The starting design is a nanobody that sits against a DUF2313 domain-containing protein from Paenibacillus, using CDR2, CDR3 and part of its framework. All structures and binding outcomes here are predicted; none has been measured.

Target: MSRKVTVPQLYALQLERIAANGLAADDIVAMLRRGSEAELAEKIDPEVKWDRLLGFAKDNWQAVETAVREGYRFPFITIGGIKNLLAIKFGKREGTDYRFQGDRIEELSLSSAEYNLLRSMIPLYWRFFSGDVVEQAERIRISIALQPQEELAVIVE

Starting nanobody: EVQLVESGGGLVQPGGSLTLSCAASGSISSAIGMAWYRQAPGKKRELVAEIAFDASTYYMDSVKGRFTISRDNAKNSVYLQMNSLRAEDTAVYYCAAGHLISDDSEYEHWGQGTLVTVSS

Predicted starting complex, target first:
């Protein structure tokens, strides 16, 4: 089992925007290696400031190529980052595919493959849990929230 | 309102060391991720290191093994120990912080910056 590289959430979500256009890993890698803001604006999204991802990729090329080809995990991610990841990579939308309660995601329905991938990407301080046995076949219904309050209380002092 | 104040910047010779500090003050209601960014003259601001409230860390490749990020949760402070400094580490260093239950995917709070100059 290979160890996943880490990618900070800003750059990871920009990578996911590229990947969401159905490009093969080789095409994504080639596009990033060319390093053209204009190409990414034209082919992917003109509203994204691609210089941020491209600057990161220049300084961390091996990590970026590995992330594109083999996957990655987040060293840090906010609940907003998780919502964006769900929308961009998994096609899961608030209100349609899950409920959002300010500090947690609830009733998120995932296939087993989607669950395994998401769990592998998200830091363990985000607890994944289920309140009910999921009527199967291959669907898992989960909630996502921060780990219990005692760890958080140390910070709030 | 969270406010971040950096300190510890200065002039240092190549191979030298500095410790940057950043203290967070104000109303803090949830777990915080904290980070150091830097911006060299003529360059874009870049992420140097991140630390989560559970001490999980990330480092950019060029600083791994030389820089160490750490935090003191009792003081709501983050530190960057910078060793084996090189000329290319010259930059304004910024502290950033974000709450884990933030609806944003970017850091919400930024300090004013502290200048590090590595020069012989």
């Amino acid at each position: 089992m290979s160890r996943k590289v880490t990618v900070p959430q800003l750059y990871a979500l920009q990578l996911e925007r590229i990947a969401a256009n159905g490009l093969a890993a080789d095409d994504i890698v080639a596009m990033l290696r060319r390093g053209s803001e204009a190409e990414l604006a034209e082919k992917i999204d003109p509203e994204v400031k691609w210089d941020r991802l491209l600057g990161f990729a220049k300084d961390n090329w091996q990590a970026v190529e590995t992330a594109v080809r083999e996957g990655y995990r987040f060293p840090f991610i906010t609940i907003g980052g998780i919502k964006n990841l769900l929308a961009i990579k998994f096609g899961k939308r608030e209100g349609t595919d899950y409920r959002f309660q300010g500090d947690r995601i609830e009733e998120l329905s995932l296939s087993s493959a989607e669950y395994n991938l998401l769990r592998s990407m998200i830091p363990l301080y985000w607890r994944f849990f289920s309140g009910d046995v999921v009527e199967q076949a291959e669907r898992i219904r989960i909630s996502i929230a921060l780990q219990p309050q005692e760890e958080l209380a140390v910070i709030v002092e | 309102e969270v406010q971040l104040v950096e300190s510890g910047g200065g002039l240092v010779q190549p191979g030298g060391s500095l410790t940057l500090s950043c203290a967070a003050s104000g109303s803090i209601s949830s777990a915080i991720g904290m980070a150091w960014y830097r911006q060299a003259p003529g360059k874009k601001r870049e992420l140097v290191a991140e630390i989560a409230f559970d001490a999980s860390t990330y480092y950019m490749d060029s600083v791994k093994g030389r820089f160490t990020i750490s935090r003191d949760n009792a003081k709501n402070s983050v530190y960057l120990q910078m060793n084996s400094l090189r000329a290319e580490d010259t930059a304004v260093y910024y502290c950033a912080a974000g709450h884990l239950i933030s609806d944003d995917s970017e850091y919400e709070h930024w300090g004013q910056g502290t200048l590090v100059t590595v020069s012989s």

Numbering runs sequentially along each chain, with no antibody scheme. In CDR2, Y58 lies against the target's P8, F56 and P75, while A52, F53 and D54 gather around target Y125. CDR3 makes backbone hydrogen bonds from L100 to target I79 and from S102 to target G80. Binder K44, D103 and E106 form salt bridges with target D51, K83 and R52, respectively. Each candidate is made from the best design so far, the parent, and compared with it.

## Candidate 1: Y58→S

Serine replaces the ring that rests on target P8, F56 and P75. By the model, this candidate is less likely to bind, and it is dropped. No reliable pose emerges, but serine is probably too small and polar to cover that nonpolar patch.

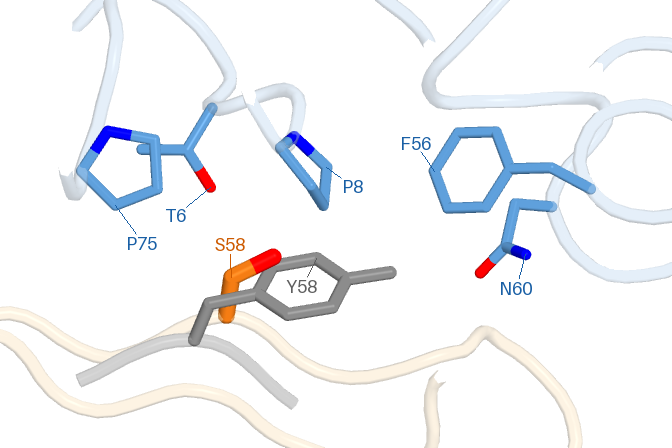
Y58→S near target P8, F56 and P75, with the old side chain gray, the new one orange and target residues blue. These views use one predicted model apiece and draw its polar contacts as dashes; the description keeps to bonds found in a majority of the models.

## Candidate 2: Y58→R + L100→W

The same tyrosine becomes arginine, and tryptophan replaces a leucine touching target F76, Y125 and L146. The pair comes out far behind in the prediction. The binder cannot be placed with confidence; a charge on the nonpolar patch is a plausible cause, though the tryptophan may contribute.

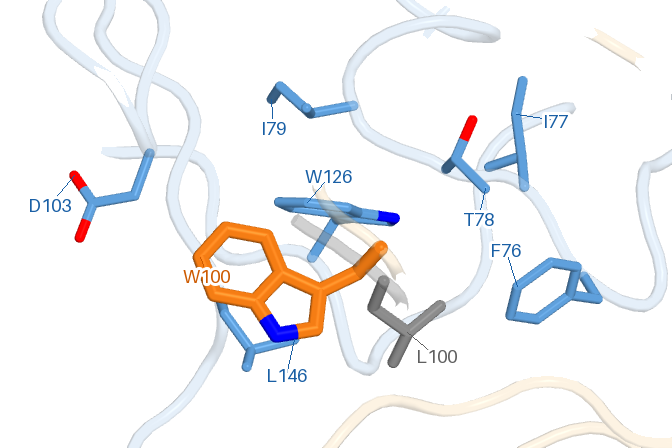
L100→W among target F76, I79, W126 and L146.

## Candidate 3: S56→G + Y58→F

Binder S56, which only grazes target P75, loses its side chain, and Y58 loses its hydroxyl. This is expected to enhance affinity greatly, and the candidate becomes the parent.

F58 still covers target P8 and F56, while G56 stays at the margin. Phenylalanine may spare the cost of burying a hydroxyl, and glycine may let the loop turn more easily, but their effects cannot be separated.

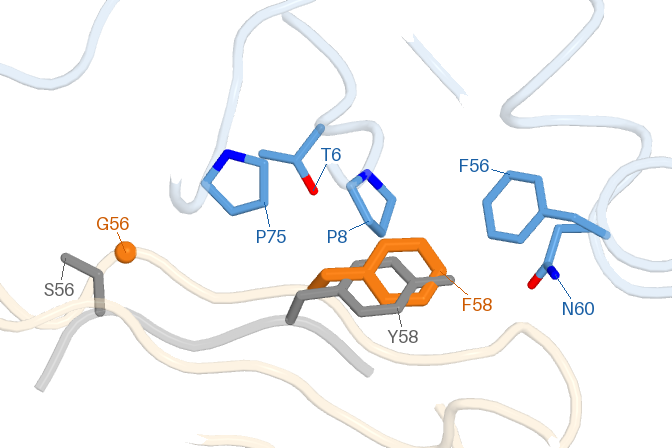
S56→G + Y58→F beside target P8, F56 and P75.

## Candidate 4: F58→L + S102→R

Leucine replaces the ring on target P8 and F56, and arginine replaces the serine lying against target T78 and bonded to G80. The result is far inferior by the score. There is no trustworthy pose to inspect, but either a lost aromatic face or a crowded CDR3 could be responsible.

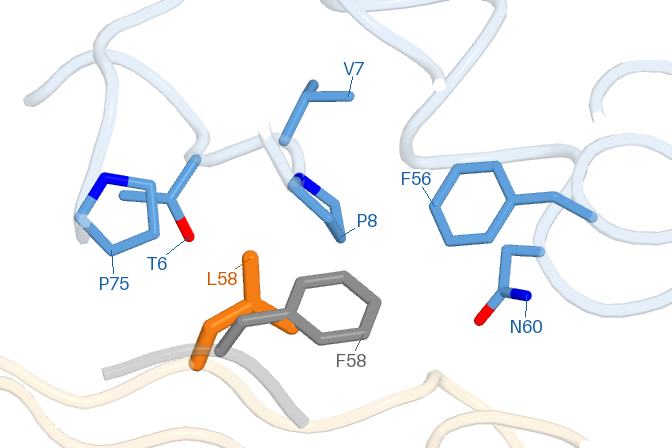
F58→L near target P8, F56 and P75.

## Candidate 5: F53→R + E106→L

In the parent, F53 touches target L152, while E106 contacts target L10 and pairs with R52. The substitutions are predicted to destabilize the complex and are not kept.

R53 reaches target Y125 and L152 and bonds to the backbone of Q147, but L106 hardly meets the target. Losing the salt bridge, along with CDR3 contacts to target T78, may outweigh what arginine adds.

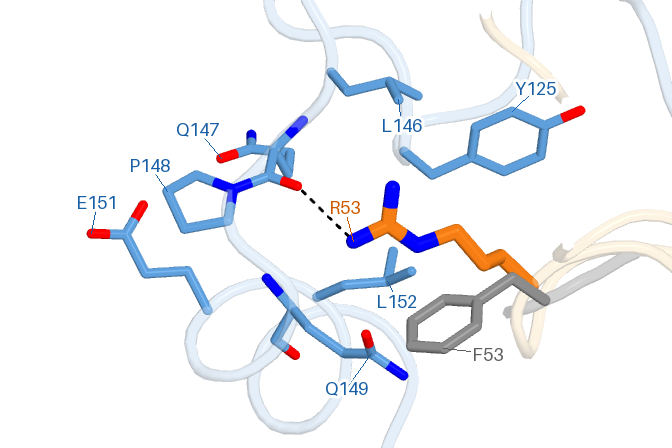
F53→R beside target Y125, Q147 and L152.

## Candidate 6: D103→Q

This removes the binder charge that pairs with target K83. The prediction is essentially unchanged, so the parent stays. Q103 lies on target F100 and bonds to the backbone of target G102, apparently a fair exchange for the salt bridge.

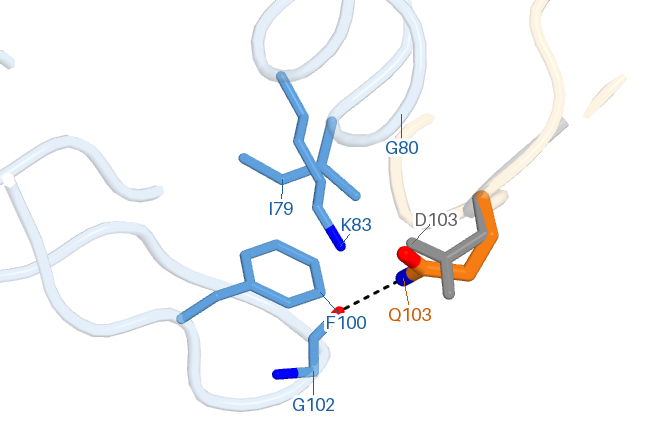
Binder D103→Q near target K83, F100 and G102.

## Candidate 7: I101→Y

Tyrosine replaces an isoleucine resting on target D103 and L146. The candidate comes out about level in the prediction and is not adopted. The ring keeps both contacts and adds target I79 and W126, so touching more of the target does not in itself improve predicted binding.

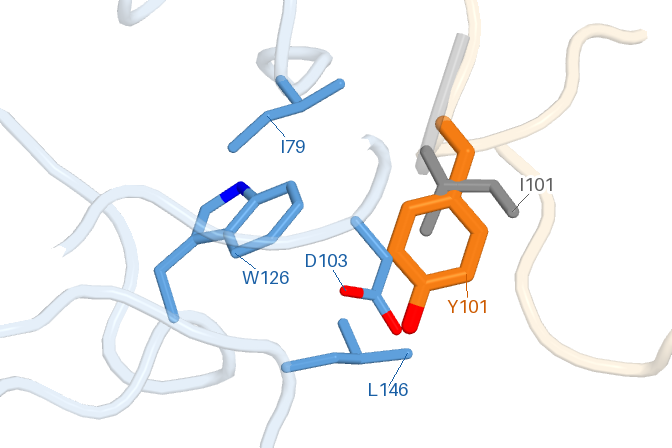
I101→Y among target I79, D103, W126 and L146.

## Candidate 8: L100→A

Alanine trims a leucine that contacts target F76, Y125, W126 and L146 and shares a backbone bond with I79. The model finds this candidate far less likely to bind.

The nanobody adopts a different pose, with A100 only brushing the region around target Q9, T78 and G80. In this parent, the leucine seems to help hold CDR3 in place.

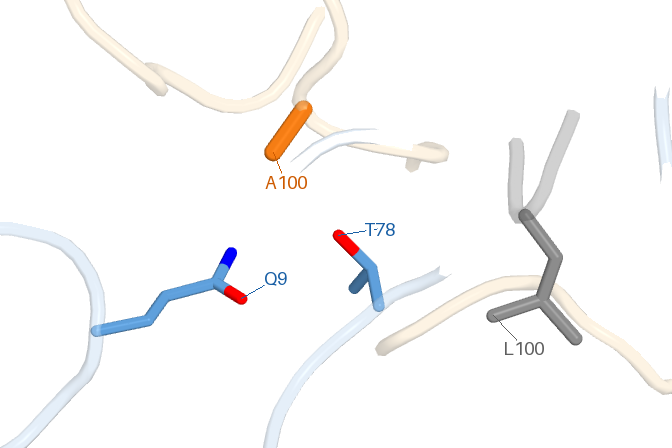
L100→A near target Q9 and T78, with the parent overlaid on the candidate.

## Candidate 9: I28→W + S102→F

I28, in CDR1, has no consistent target contact, whereas S102 sits against target T78 and G80. Enlarging both is expected to reduce affinity sharply.

W28 remains off the interface. F102 makes a backbone bond to target T78 but loses the one to G80, and binder S105 no longer packs against target Q9. Crowding at 102 is the likelier cause, though it is not isolated.

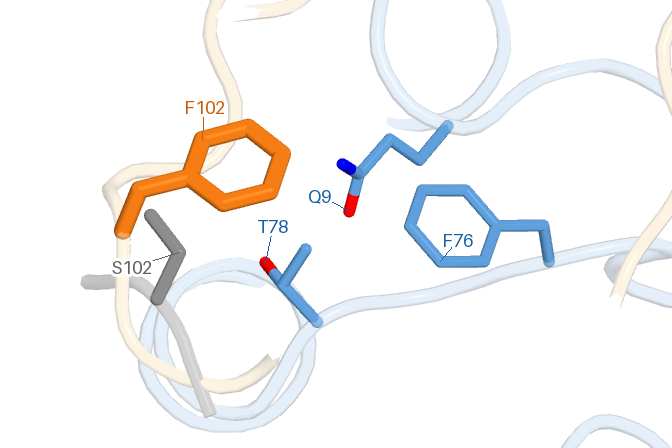
S102→F beside target Q9, F76 and T78.

## Candidate 10: H99→S + I101→Y

Serine replaces a histidine that just brushes target T78, and tyrosine again replaces the isoleucine on target D103 and L146. This pair is superior by the score, and both substitutions are carried forward.

Y101 keeps those two contacts, S99 only skims target F76 and T78, and the salt bridge to target K83 is lost. Since tyrosine alone was neutral, serine makes the difference, at least alongside Y101. The contacts do not show why; a smaller residue may let the loop settle.

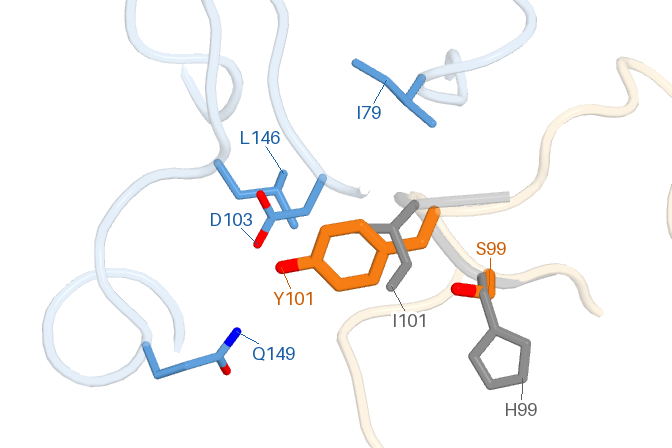
H99→S + I101→Y with target I79, D103, L146 and Q149.

## Candidate 11: E50→Y + S102→M

Binder E50 lies against target F76, and S102 now bonds to both target T78 and G80. Replacing them with larger residues is predicted to destabilize the complex severely. No dependable pose results, so overfilling at either site is only a guess.

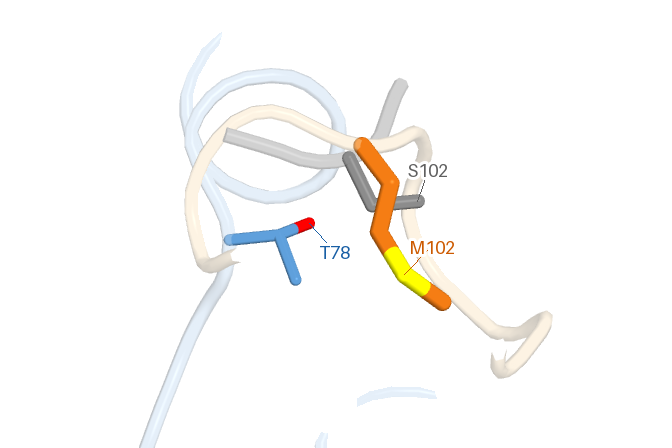
S102→M next to target T78.

## Candidate 12: Y59→W + D104→Y

Binder Y59 makes only glancing contact with target N60, and D104 has a backbone hydrogen bond to target T78. The candidate comes out behind in the prediction.

W59 spreads over target T6, V7, P8, F56 and P75, and Y104 keeps the backbone bond. However, binder T57 loses its bond to target T6, and packing at target Y125 and W126 thins. Accommodating the new rings may disturb the fit elsewhere.

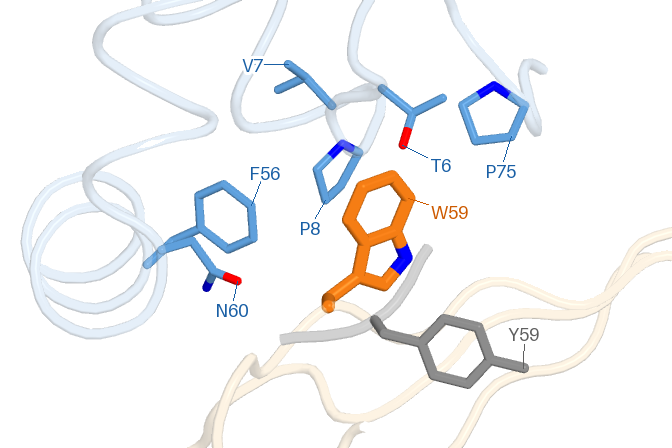
Y59→W near target T6, V7, P8, F56 and P75.

## Candidate 13: F53→I + S105→N

Here F53 touches target Y125, L152 and V156, while S105 lies against target Q9 with a backbone hydrogen bond. By the model, binding is about as likely as before, and the parent is retained.

I53 still meets target Y125 and L152, and N105 touches target Q9 without the bond. Neither the ring nor that bond appears essential.

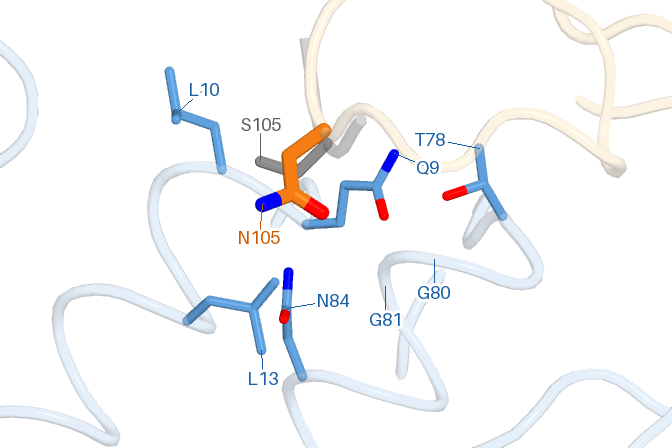
S105→N beside target Q9, L10 and T78.

## Candidate 14: E50→G + L100→I

Both original residues contact target F76, and L100 also reaches target Y125, W126 and L146. The substitutions are expected to reduce affinity greatly.

G50 makes no lasting contact, and I100 keeps the leucine's other partners but leaves target F76. Backbone bonds to target T78 and Q9 also disappear. Uncovering the F76 ring from two directions is a likely cost.

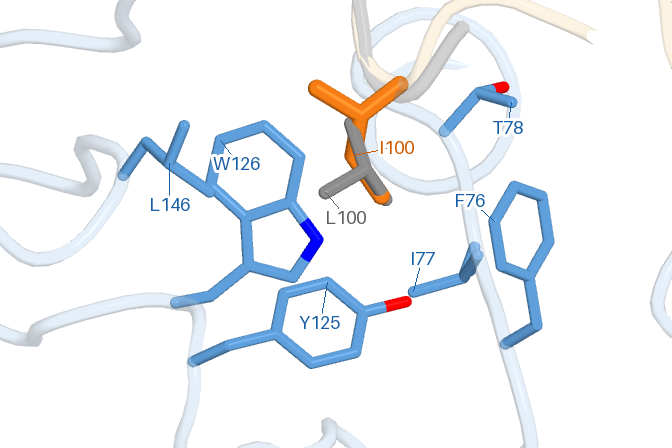
L100→I among target F76, Y125, W126 and L146.

## Candidate 15: F58→L + D103→L

Leucines replace F58, which in this parent covers target P8, F56 and P75, and binder D103, now only loosely near target K83 and F100. The candidate is far inferior by the score.

L58 touches target T6, P8 and P75 but misses F56, which binder M60 now contacts; L103 lies on target F100. Both candidates with L58 have fared badly, suggesting that the patch prefers a ring, though each carried a second substitution.

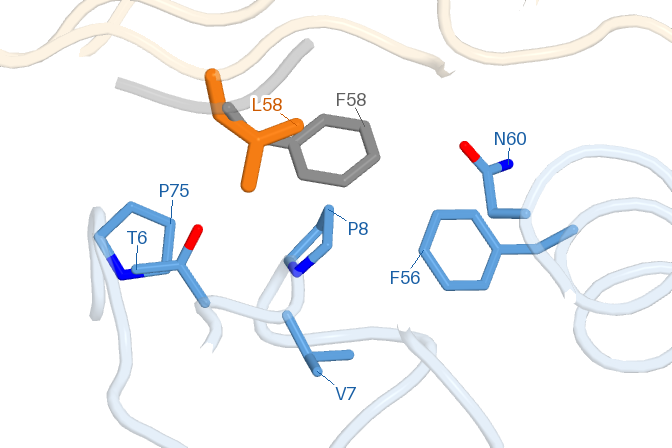
F58→L beside target T6, P8, F56 and P75.

## Candidate 16: L100→W + E106→W

Tryptophans replace the leucine on target F76, Y125, W126 and L146 and the glutamate paired with target R52. The model makes this candidate less likely to bind.

W100 keeps the backbone bond but trades target F76 and Y125 for packing on target I79 and D103. W106 finds no stable partner. As in candidate 5, the missing salt bridge may be part of the cost.

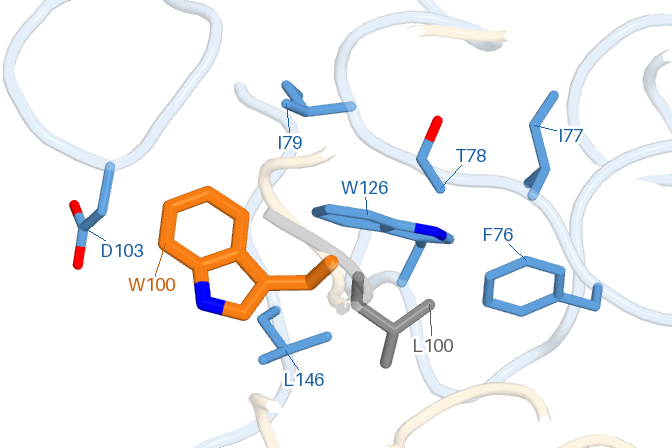
L100→W with target I79, D103, W126 and L146.

## Candidate 17: L100→A

The same leucine, still against target F76, Y125, W126 and L146, is cut back to alanine, now between S99 and Y101. The substitution is predicted to stabilize the complex, and this candidate becomes the parent.

A100 holds the backbone bond to target I79 and still touches W126 and L146. Binder I32 now covers target F76 and Y125, and D54 bonds to the backbone of target L124, although D104 and S105 lose their backbone bonds. This differs from candidate 8 only at 99 and 101, so those neighbours probably keep the loop seated without the leucine.

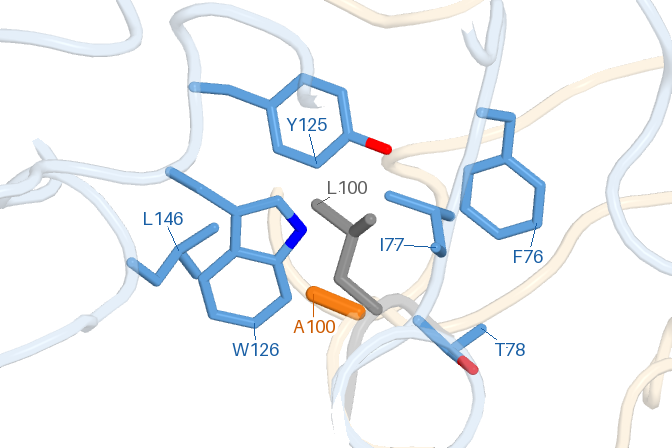
L100→A among target F76, Y125, W126 and L146.

## Candidate 18: D103→Q

Glutamine replaces a binder aspartate that now only grazes target I79 and G80. Expected affinity hardly changes, and the substitution is not kept. Q103 again rests on target F100, while binder E50 shifts from target F76 to P8 and P75 and the bond to target L124 is lost. Gains and losses seem to cancel.

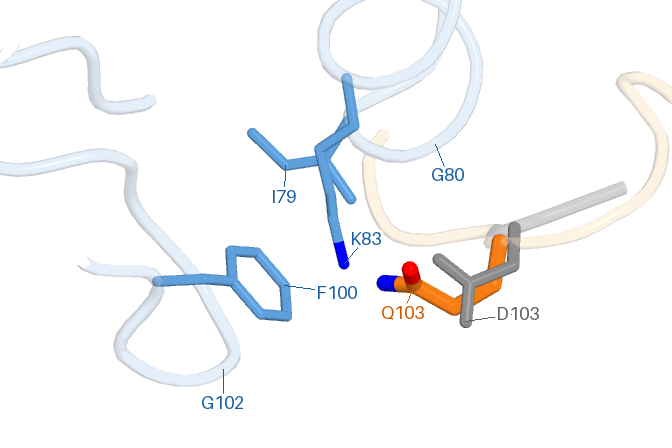
Binder D103→Q near target I79, G80 and F100.

## What this target wants

Candidate 17 is the best design overall and comes out far ahead of the start in the prediction, with a confidently modelled interface. It carries S56→G + Y58→F + H99→S + L100→A + I101→Y.

Final nanobody: EVQLVESGGGLVQPGGSLTLSCAASGSISSAIGMAWYRQAPGKKRELVAEIAFDAGTFYMDSVKGRFTISRDNAKNSVYLQMNSLRAEDTAVYYCAAGSAYSDDSEYEHWGQGTLVTVSS

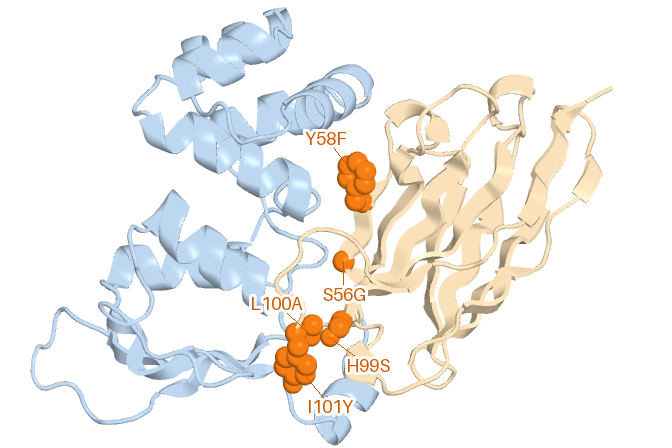
The whole final complex, with the target pale blue, the binder pale orange and side chains that differ from the start as orange spheres.

The predictions favor an aromatic ring at binder position 58, over target P8 and F56, with phenylalanine alongside G56 the best combination tried. Candidates with serine, arginine or leucine at 58 all fall behind. The predictions also favor keeping target F76 and Y125 covered, a job shared by binder I32, E50, A52, D54 and Y107.

In CDR3, they favor backbone bonds from positions 100 and 102 to target I79 and G80, with small side chains at 99 and 102 and Y101 against target D103 and L146. Position 100 depends on its neighbours: leucine is preferred to alanine between H99 and I101, and alanine to leucine between S99 and Y101. An acid at binder 106 facing target R52 looks worth keeping, and bulk at binder 102 worth avoiding, though both lessons come from paired substitutions.

Binder positions 53, 103 and 105 tolerate modest changes without predicted gain. Across the interface, the predictions favor preserving the fit of the loops over adding large side chains for extra contact.